# Nanobody design against a C-type lysozyme inhibitor domain

The binder, a nanobody, covers a surface of β-strands where hydrophobic side chains lie among threonines and charged residues. This surface belongs to the target, a C-type lysozyme inhibitor domain-containing protein from a Gammaproteobacteria bacterium. All structures and binding outcomes here are predicted, not measured.

Target sequence: MSQIKKFFSLLLFYFTVIHTNSANELFVCTSMNQDNNTTDNWLLNNDNNTIEKSNTYSDDTLGGFKITKSDNKSLIWEKVTSKNRNTYVLDKNTMRQSITLLSISEDGKMTLDKRFFATCQSIKSSSVK

Starting nanobody: QVQLVESGGGLVQAGGSLRLSCAASGITLSTSAVGWYRQAPGKERELVAGIIVEYDYPYYADSVKGRFTISRDNAKNTVYLQMNSLKPEDTAVYYCAAHRPFSDDYKYWGQGTQVTVSS

Modelled complex:
Amino acid sequence: MSQIKKFFSLLLFYFTVIHTNSANELFVCTSMNQDNNTTDNWLLNNDNNTIEKSNTYSDDTLGGFKITKSDNKSLIWEKVTSKNRNTYVLDKNTMRQSITLLSISEDGKMTLDKRFFATCQSIKSSSVK
Amino acid sequence: QVQLVESGGGLVQAGGSLRLSCAASGITLSTSAVGWYRQAPGKERELVAGIIVEYDYPYYADSVKGRFTISRDNAKNTVYLQMNSLKPEDTAVYYCAAHRPFSDDYKYWGQGTQVTVSS
Repeated sequence: MSQIKKFFSLLLFYFTVIHTNSANELFVCTSMNQDNNTTDNWLLNNDNNTIEKSNTYSDDTLGGFKITKSDNKSLIWEKVTSKNRNTYVLDKNTMRQSITLLSISEDGKMTLDKRFFATCQSIKSSSVK
Repeated sequence: QVQLVESGGGLVQAGGSLRLSCAASGITLSTSAVGWYRQAPGKERELVAGIIVEYDYPYYADSVKGRFTISRDNAKNTVYLQMNSLKPEDTAVYYCAAHRPFSDDYKYWGQGTQVTVSS
């Protein structure tokens, strides 16, 4: 009985350590806009449930993105300011991303600026090697 | 041929409720993004609520947040707008619009349904 409890405790500790060491996941997303193609790098930290844009050429490197939904089908995040609401949906099964850009006027009226799509590749830190 | 048909508009007292429906044919809404827009006389059309239907992800303008709820019934190929605590400033023609997946330049519109909120 005591040995069985020690085995469960060691197994639970091992399981917990593996989960807390979940790799960061990098999504490299390339949009196929008729006017230009852009590539954005999104760094997901599974340990603290954060996402940030890691492109060195973007003002968005300052953050402000929040994960609003995460399940086995999708990862959804937004950046909301007084002037804009930008929503990003990544389909975990197809690795396609939809982007919805909304403008918000001073009186709070919302308009759809643009909706477009990207194709992403997932790179996990444990799979880099 | 894509058709979107709005229904459920009408005259209602301030503080009342209405439920709008957007029924679609010729397009599968479950893989679409759908928006509810409104236009008051002499004003520009504005987006009041939208939903990325495939992922059940709604969003709202601040002016309607907490009062309006967008939802869907995929089996009926229909999107709804539940409007509660209606105000005279909600008076407008309400339109639904849908985008096909992976087609960012093309949007389908319904004919609209009138909502009138009396004080």

Numbering is sequential along each chain, not by an antibody scheme. Every swap is in the binder and is made on the parent sequence, meaning the best design so far.

## Round 1: p.His99Tyr

His99, in CDR3, only grazes target Leu112. With p.His99Tyr, the predicted result is a looser binder than the parent sequence, which is kept. Tyr99 rests against target Leu112 and Arg115, so the contacts do not explain the decline.

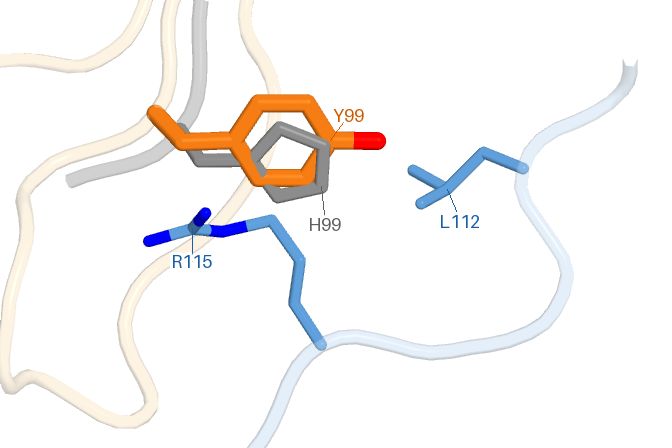
p.His99Tyr beside target Leu112 and Arg115, with the old side chain gray, the new one orange and target residues blue. Only one of the repeated predictions is pictured each time, with dashes for its possible hydrogen bonds; the text counts only contacts that most of the models share.

## Round 2: p.Tyr55Phe/p.Phe102Ser/p.Asp104Tyr

Tyr55, in CDR2, lies against target Lys73, Ser74, Val89 and Asp91, hydrogen-bonding to Asp91 and, through backbone, to Lys69. In CDR3, Phe102 leans on target Arg96 and Phe117, while Asp104 brushes Phe117.

The combination is a large predicted loss for binding and is dropped. The binder docks differently, with Phe55 against another target patch that includes Leu26, Leu43 and Ile123, and positions 102 and 104 making little contact. Removing the hydroxyl that bonds to Asp91 may undermine the original placement, though no swap is isolated.

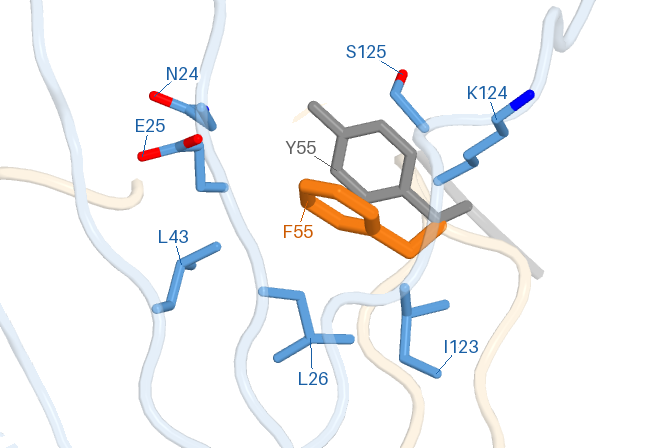
p.Tyr55Phe near target Leu26, Leu43 and Ile123, with the old binder superposed on the new pose.

## Round 3: p.Ile52Val/p.Ser103Val/p.Asp104Pro

Ile52, in CDR2, lightly touches target Thr87, Val89, Thr100 and Arg115. Ser103 and Asp104 skim target Phe117. Given these swaps, the model expects greatly diminished binding, and the parent sequence stays. The variant cannot be placed reliably. Since the old contacts are faint, altered loop shape, perhaps from the proline, is a possible cause.

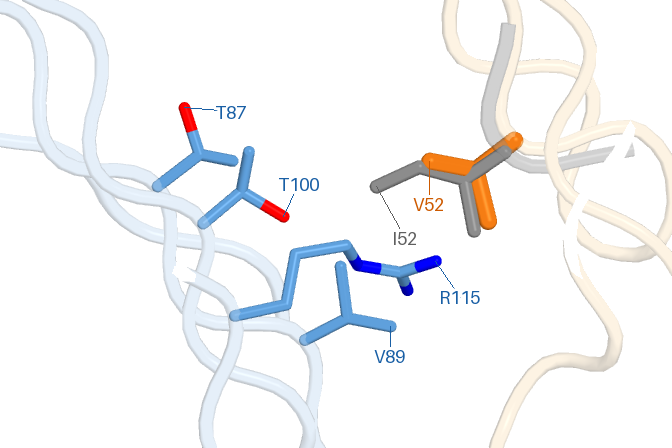
p.Ile52Val with target Thr87, Val89, Thr100 and Arg115.

## Round 4: p.Tyr57Phe/p.Phe102Trp/p.Asp104Ser

Tyr57, in CDR2, hydrogen-bonds to target Thr68 and Glu78 and also sits against Lys69, Ile76 and Thr87. Phe102 meets target Arg96 and Phe117, and Asp104 grazes the latter.

This variant is predicted to be a worse binder than the parent sequence and is set aside. Phe57 keeps most of the packing but loses the hydrogen bonds and the Lys69 contact. Trp102 keeps its predecessor's partners, and Ser104 remains peripheral, making the missing hydroxyl the likeliest suspect.

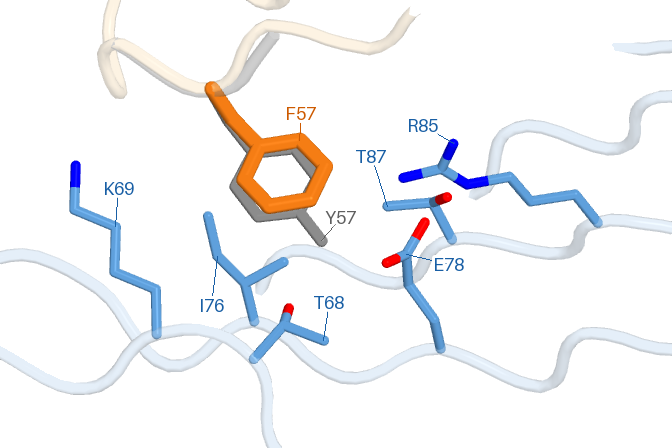
p.Tyr57Phe among target Thr68, Lys69, Ile76, Glu78 and Thr87.

## Round 5: p.Asp56Lys/p.Tyr57Arg/p.Phe102Arg

Asp56, in CDR2, just reaches target Lys69. Tyr57 bridges target Thr68 and Glu78, and Phe102 adjoins target Arg96 and Phe117. The modeling suggests that these swaps greatly loosen binding, so they are discarded. No dependable complex emerges. They remove aromatic rings and add positive charge near target Lys69 and Arg96, and either change could be responsible.

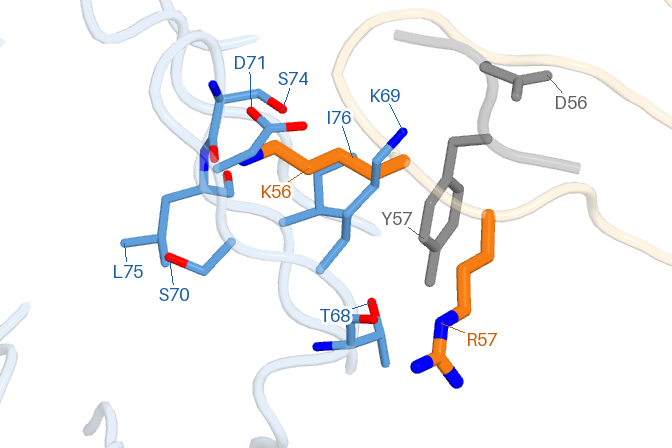
p.Asp56Lys/p.Tyr57Arg superposed on the earlier pose, near target Thr68, Lys69, Asp71 and Ile76.

## Round 6: p.Tyr55Phe/p.Tyr57Asp/p.Tyr59Val

Tyr55 bonds to target Asp91, and Tyr57 to target Thr68 and Glu78. Tyr59, also in CDR2, covers target Leu102 and Met110. With all three replaced, the modeled binder is far looser than the parent sequence, which stands. Its position is uncertain, plausibly because CDR2 gives up hydroxyls and ring surface together, while Asp57 would bring a like charge toward Glu78.

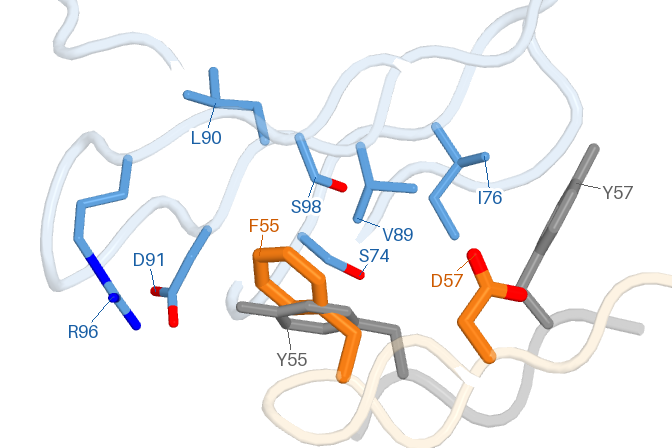
p.Tyr55Phe/p.Tyr57Asp with target Ser74, Ile76, Val89 and Asp91.

## Round 7: p.Tyr55Phe/p.Phe102Gly/p.Asp104Gly

Tyr55 again starts out bonded to target Asp91, with Phe102 against target Arg96 and Phe117 and Asp104 brushing Phe117. The set is predicted to be roughly binding-neutral and is not adopted.

The pose changes, however. Phe55 occupies the patch seen in round 2, Gly102 makes backbone hydrogen bonds to target Asn48 and Glu52, and Gly104 has no lasting partner. The tie therefore does not show that the original site tolerates these swaps.

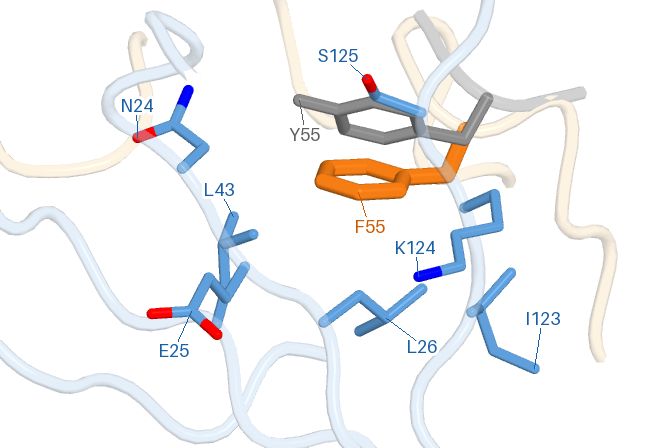
p.Tyr55Phe near target Leu26, Leu43 and Ile123, with the old binder overlaid on the new pose.

## Round 8: p.Asp105Gly

Asp105, in CDR3, has no persistent contact with the target. Given p.Asp105Gly, the model expects much weaker binding, and the swap is dropped. No reliable pose is found. Contacts cannot account for this, but the aspartate may help hold CDR3 in shape.

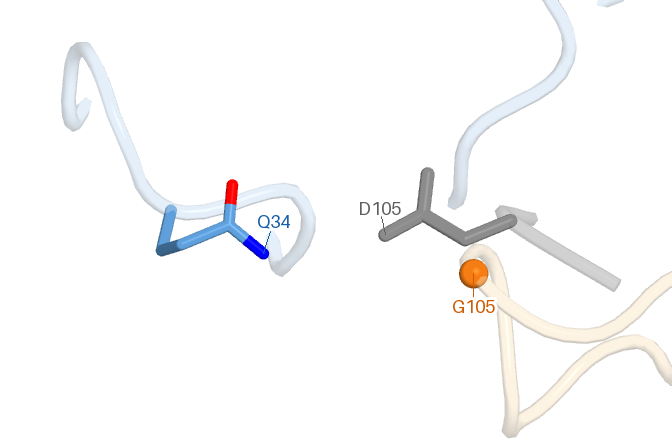
p.Asp105Gly with target Gln34.

## Round 9: p.Tyr59Gly

Tyr59 lies over target Leu102 and Met110. The p.Tyr59Gly variant is a worse predicted binder than the parent sequence, which is retained. Gly59 makes no stable contact, and binder Ala61 also leaves Met110. The ring probably serves to cover this hydrophobic patch.

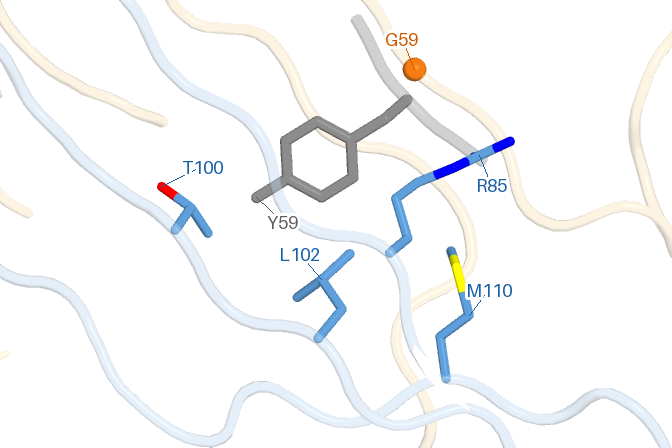
p.Tyr59Gly facing target Arg85, Thr100, Leu102 and Met110.

## Round 10: p.Glu54Leu/p.His99Arg/p.Phe102Gly

Glu54, in CDR2, forms a salt bridge with target Lys73, although it is also near the like-charged target Asp91. His99 grazes target Leu112, and Phe102 contacts target Arg96 and Phe117.

The modeling suggests that the swaps sharply loosen binding, and none is kept. The complex is poorly defined. Losing the salt bridge or placing arginine near target Arg115 could contribute, but the effects cannot be separated.

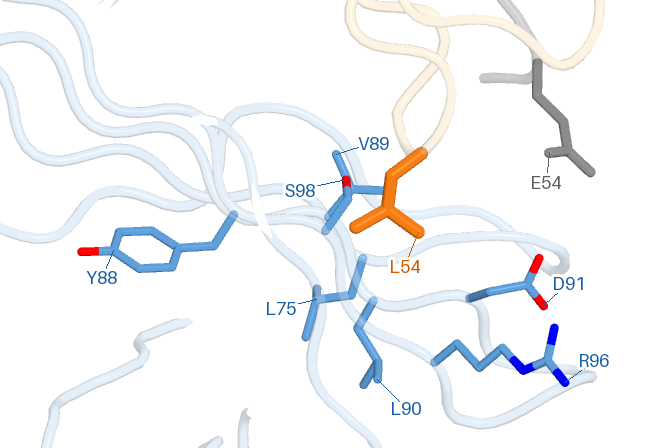
p.Glu54Leu superposed on the earlier pose, near target Val89, Asp91 and Arg96.

## Round 11: p.Tyr57Thr

Tyr57 spans target Lys69, Ile76 and Thr87 while bonding to Thr68 and Glu78. Here p.Tyr57Thr is evaluated alone, and the predicted binder is far looser than the parent sequence, which remains. The model finds no convincing placement. Threonine has a hydroxyl, but is probably too short to reproduce either the bonds or the ring's packing.

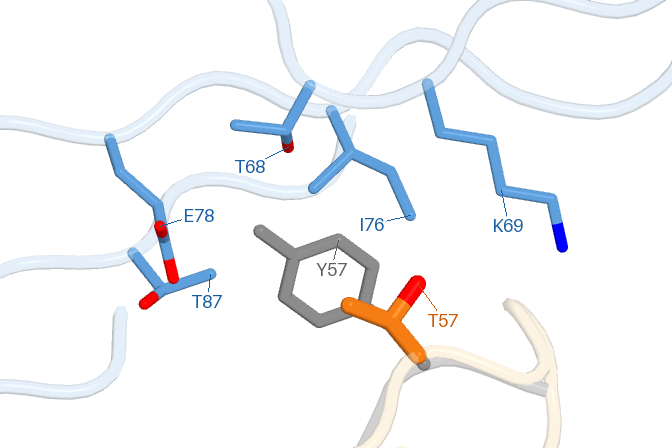
p.Tyr57Thr overlaid on the earlier pose, with target Thr68, Lys69, Ile76, Glu78 and Thr87.

## Round 12: p.Ala33Phe

Ala33, in CDR1, touches target Arg115. The swap p.Ala33Phe is a predicted gain for binding, and this variant becomes the parent sequence.

Phe33 reaches target Thr100 and Leu112 as well as Arg115, apparently filling space that alanine leaves open. The interface also adjusts: binder Tyr59 gains target Arg85 and a hydrogen bond to Thr87. In the binder's framework, Leu47 loses target Leu102 and its backbone bond with Met110, and Ala61 leaves Met110.

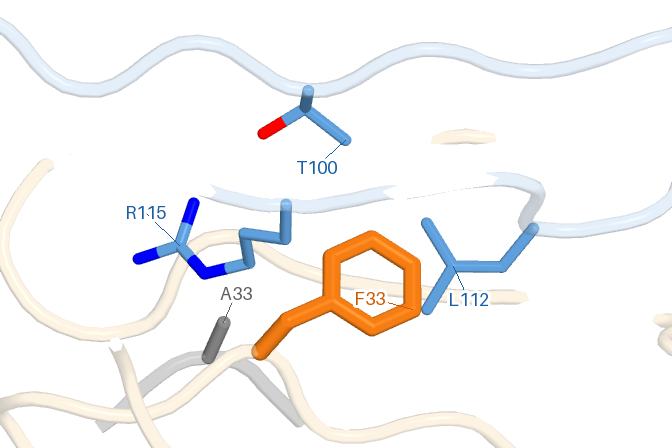
p.Ala33Phe beside target Thr100, Leu112 and Arg115.

## Round 13: p.Tyr59Phe/p.His99Tyr/p.Ser103Tyr

Tyr59 now sits against target Arg85, Thr87 and Leu102, bonding to Thr87. His99 rests on target Leu112, and Ser103 has no consistent partner. Given these swaps, the model expects improved binding, and all three carry forward.

Phe59 gives up the hydrogen bond but adds target Met110, Tyr99 stays on Leu112, and Tyr103 reaches target loop residues Met32 and Asn33. Binder Tyr57 loses its packing against target Thr68. Broader nonpolar contact may explain the gain, though no single swap can be credited.

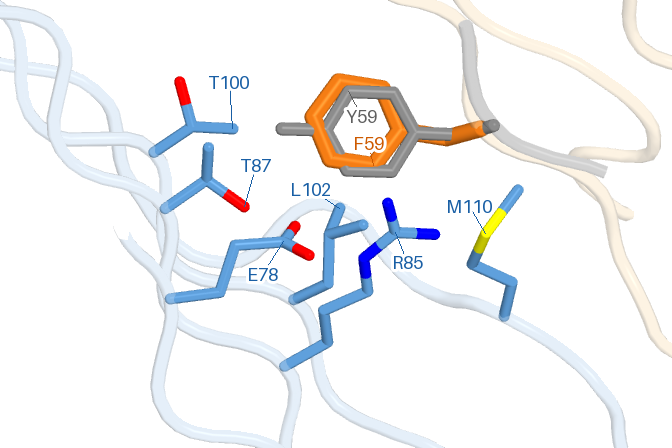
p.Tyr59Phe among target Arg85, Thr87, Leu102 and Met110.

## Round 14: p.Phe33Asn/p.Phe59Met/p.Phe102Tyr

Phe33 nestles among target Thr100, Leu112 and Arg115. Phe59 covers target Arg85, Thr87, Leu102 and Met110, and Phe102 meets target Phe117. The variant is predicted to bind far worse than the parent sequence and is discarded. It has no trustworthy pose. Replacing the rings at 33 and 59 with a small polar group and a flexible chain may remove too much packing.

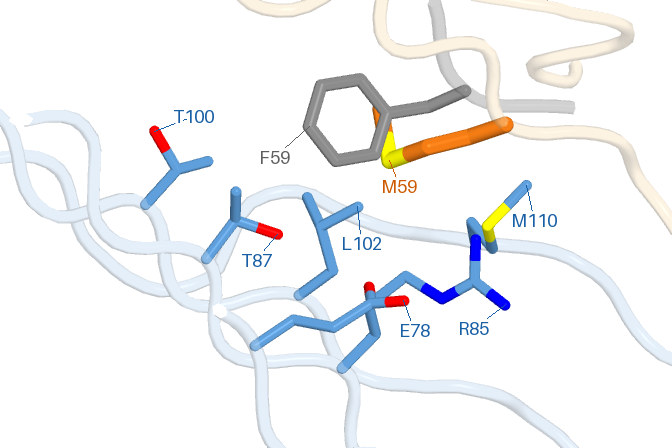
p.Phe59Met with target Arg85, Thr87, Leu102 and Met110.

## Round 15: p.Phe59Tyr/p.Pro101Gly/p.Phe102Gly

Phe59 contacts target Arg85, Thr87, Leu102 and Met110. In CDR3, Pro101 skims target Phe117 and Phe102 rests against it. The modeled complex suggests that these swaps tighten binding, giving a new parent sequence.

Tyr59 regains its bond to target Thr87. Gly101 stays in light contact, while Gly102 forms a backbone-to-backbone hydrogen bond with target Arg115. Binder Glu46, Tyr57 and Tyr99 gain packing with target Lys109, Thr68 and Lys114, respectively. The glycines may let CDR3 settle against the target strand, but their effect is not separated from that of Tyr59.

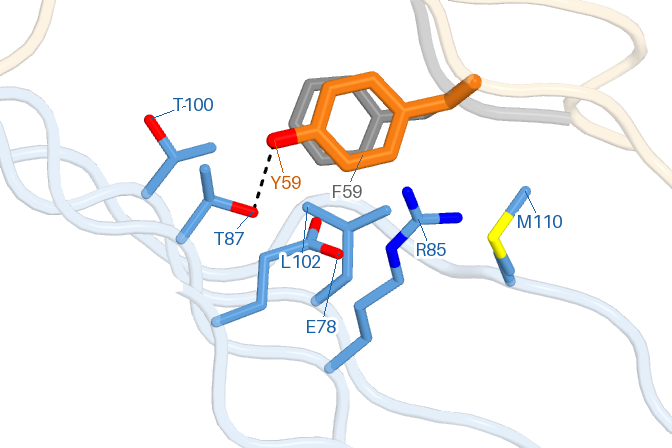
p.Phe59Tyr among target Arg85, Thr87, Leu102 and Met110.

## Round 16: p.Tyr99Ala

Tyr99 lies along target Leu112, Lys114 and Arg115 and hydrogen-bonds to the Arg115 backbone. With p.Tyr99Ala, the predicted binder is about as tight as the parent sequence, which is kept. Ala99 only brushes Leu112 and Arg115, while binder Phe33 gains target Leu102. That may compensate, or the tyrosine may contribute less than its contacts suggest.

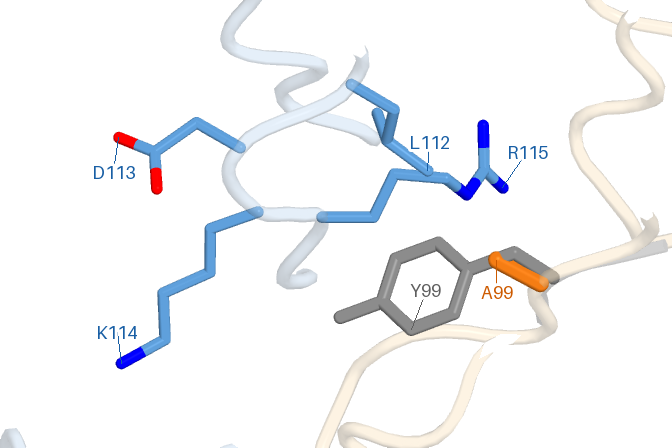
p.Tyr99Ala beside target Leu112, Asp113, Lys114 and Arg115.

## What the target wants from a binder

The best design comes from round 15 and differs from the start by p.Ala33Phe/p.His99Tyr/p.Pro101Gly/p.Phe102Gly/p.Ser103Tyr. It is predicted to bind far better, with a confidently modeled interface.

Final sequence: QVQLVESGGGLVQAGGSLRLSCAASGITLSTSFVGWYRQAPGKERELVAGIIVEYDYPYYADSVKGRFTISRDNAKNTVYLQMNSLKPEDTAVYYCAAYRGGYDDYKYWGQGTQVTVSS

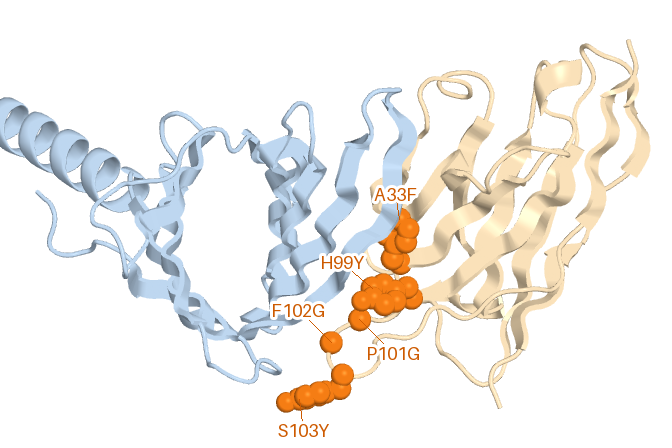
The final complex, with the target pale blue, the binder pale orange and side chains that differ from the start as orange spheres.

The predictions favor aromatic side chains spread across the target's strands. Binder position 33 prefers phenylalanine to alanine, reaching target Thr100, Leu112 and Arg115. Position 57 favors tyrosine, whose ring covers target Ile76 while its hydroxyl reaches Thr68 and Glu78. Position 59 favors a ring over target Leu102, with both tyrosine and phenylalanine appearing in improved designs. Tyr55, bonded to target Asp91, is worth keeping, since every variant with phenylalanine there moves or becomes uncertain, although none tests it alone.

In CDR3, the favored arrangement relies on backbone: binder Arg100 and Gly102 hydrogen-bond to target Arg115, as does Thr31 of CDR1. A large side chain at 99 appears optional. The framework adds a salt bridge from Glu46 to target Lys109 and packing from Leu47 to target Met110.

The predictions argue against shrinking Tyr57 or Tyr59, against glycine in place of Asp105 and, less clearly, against adding positive charge near the target's lysines and arginines.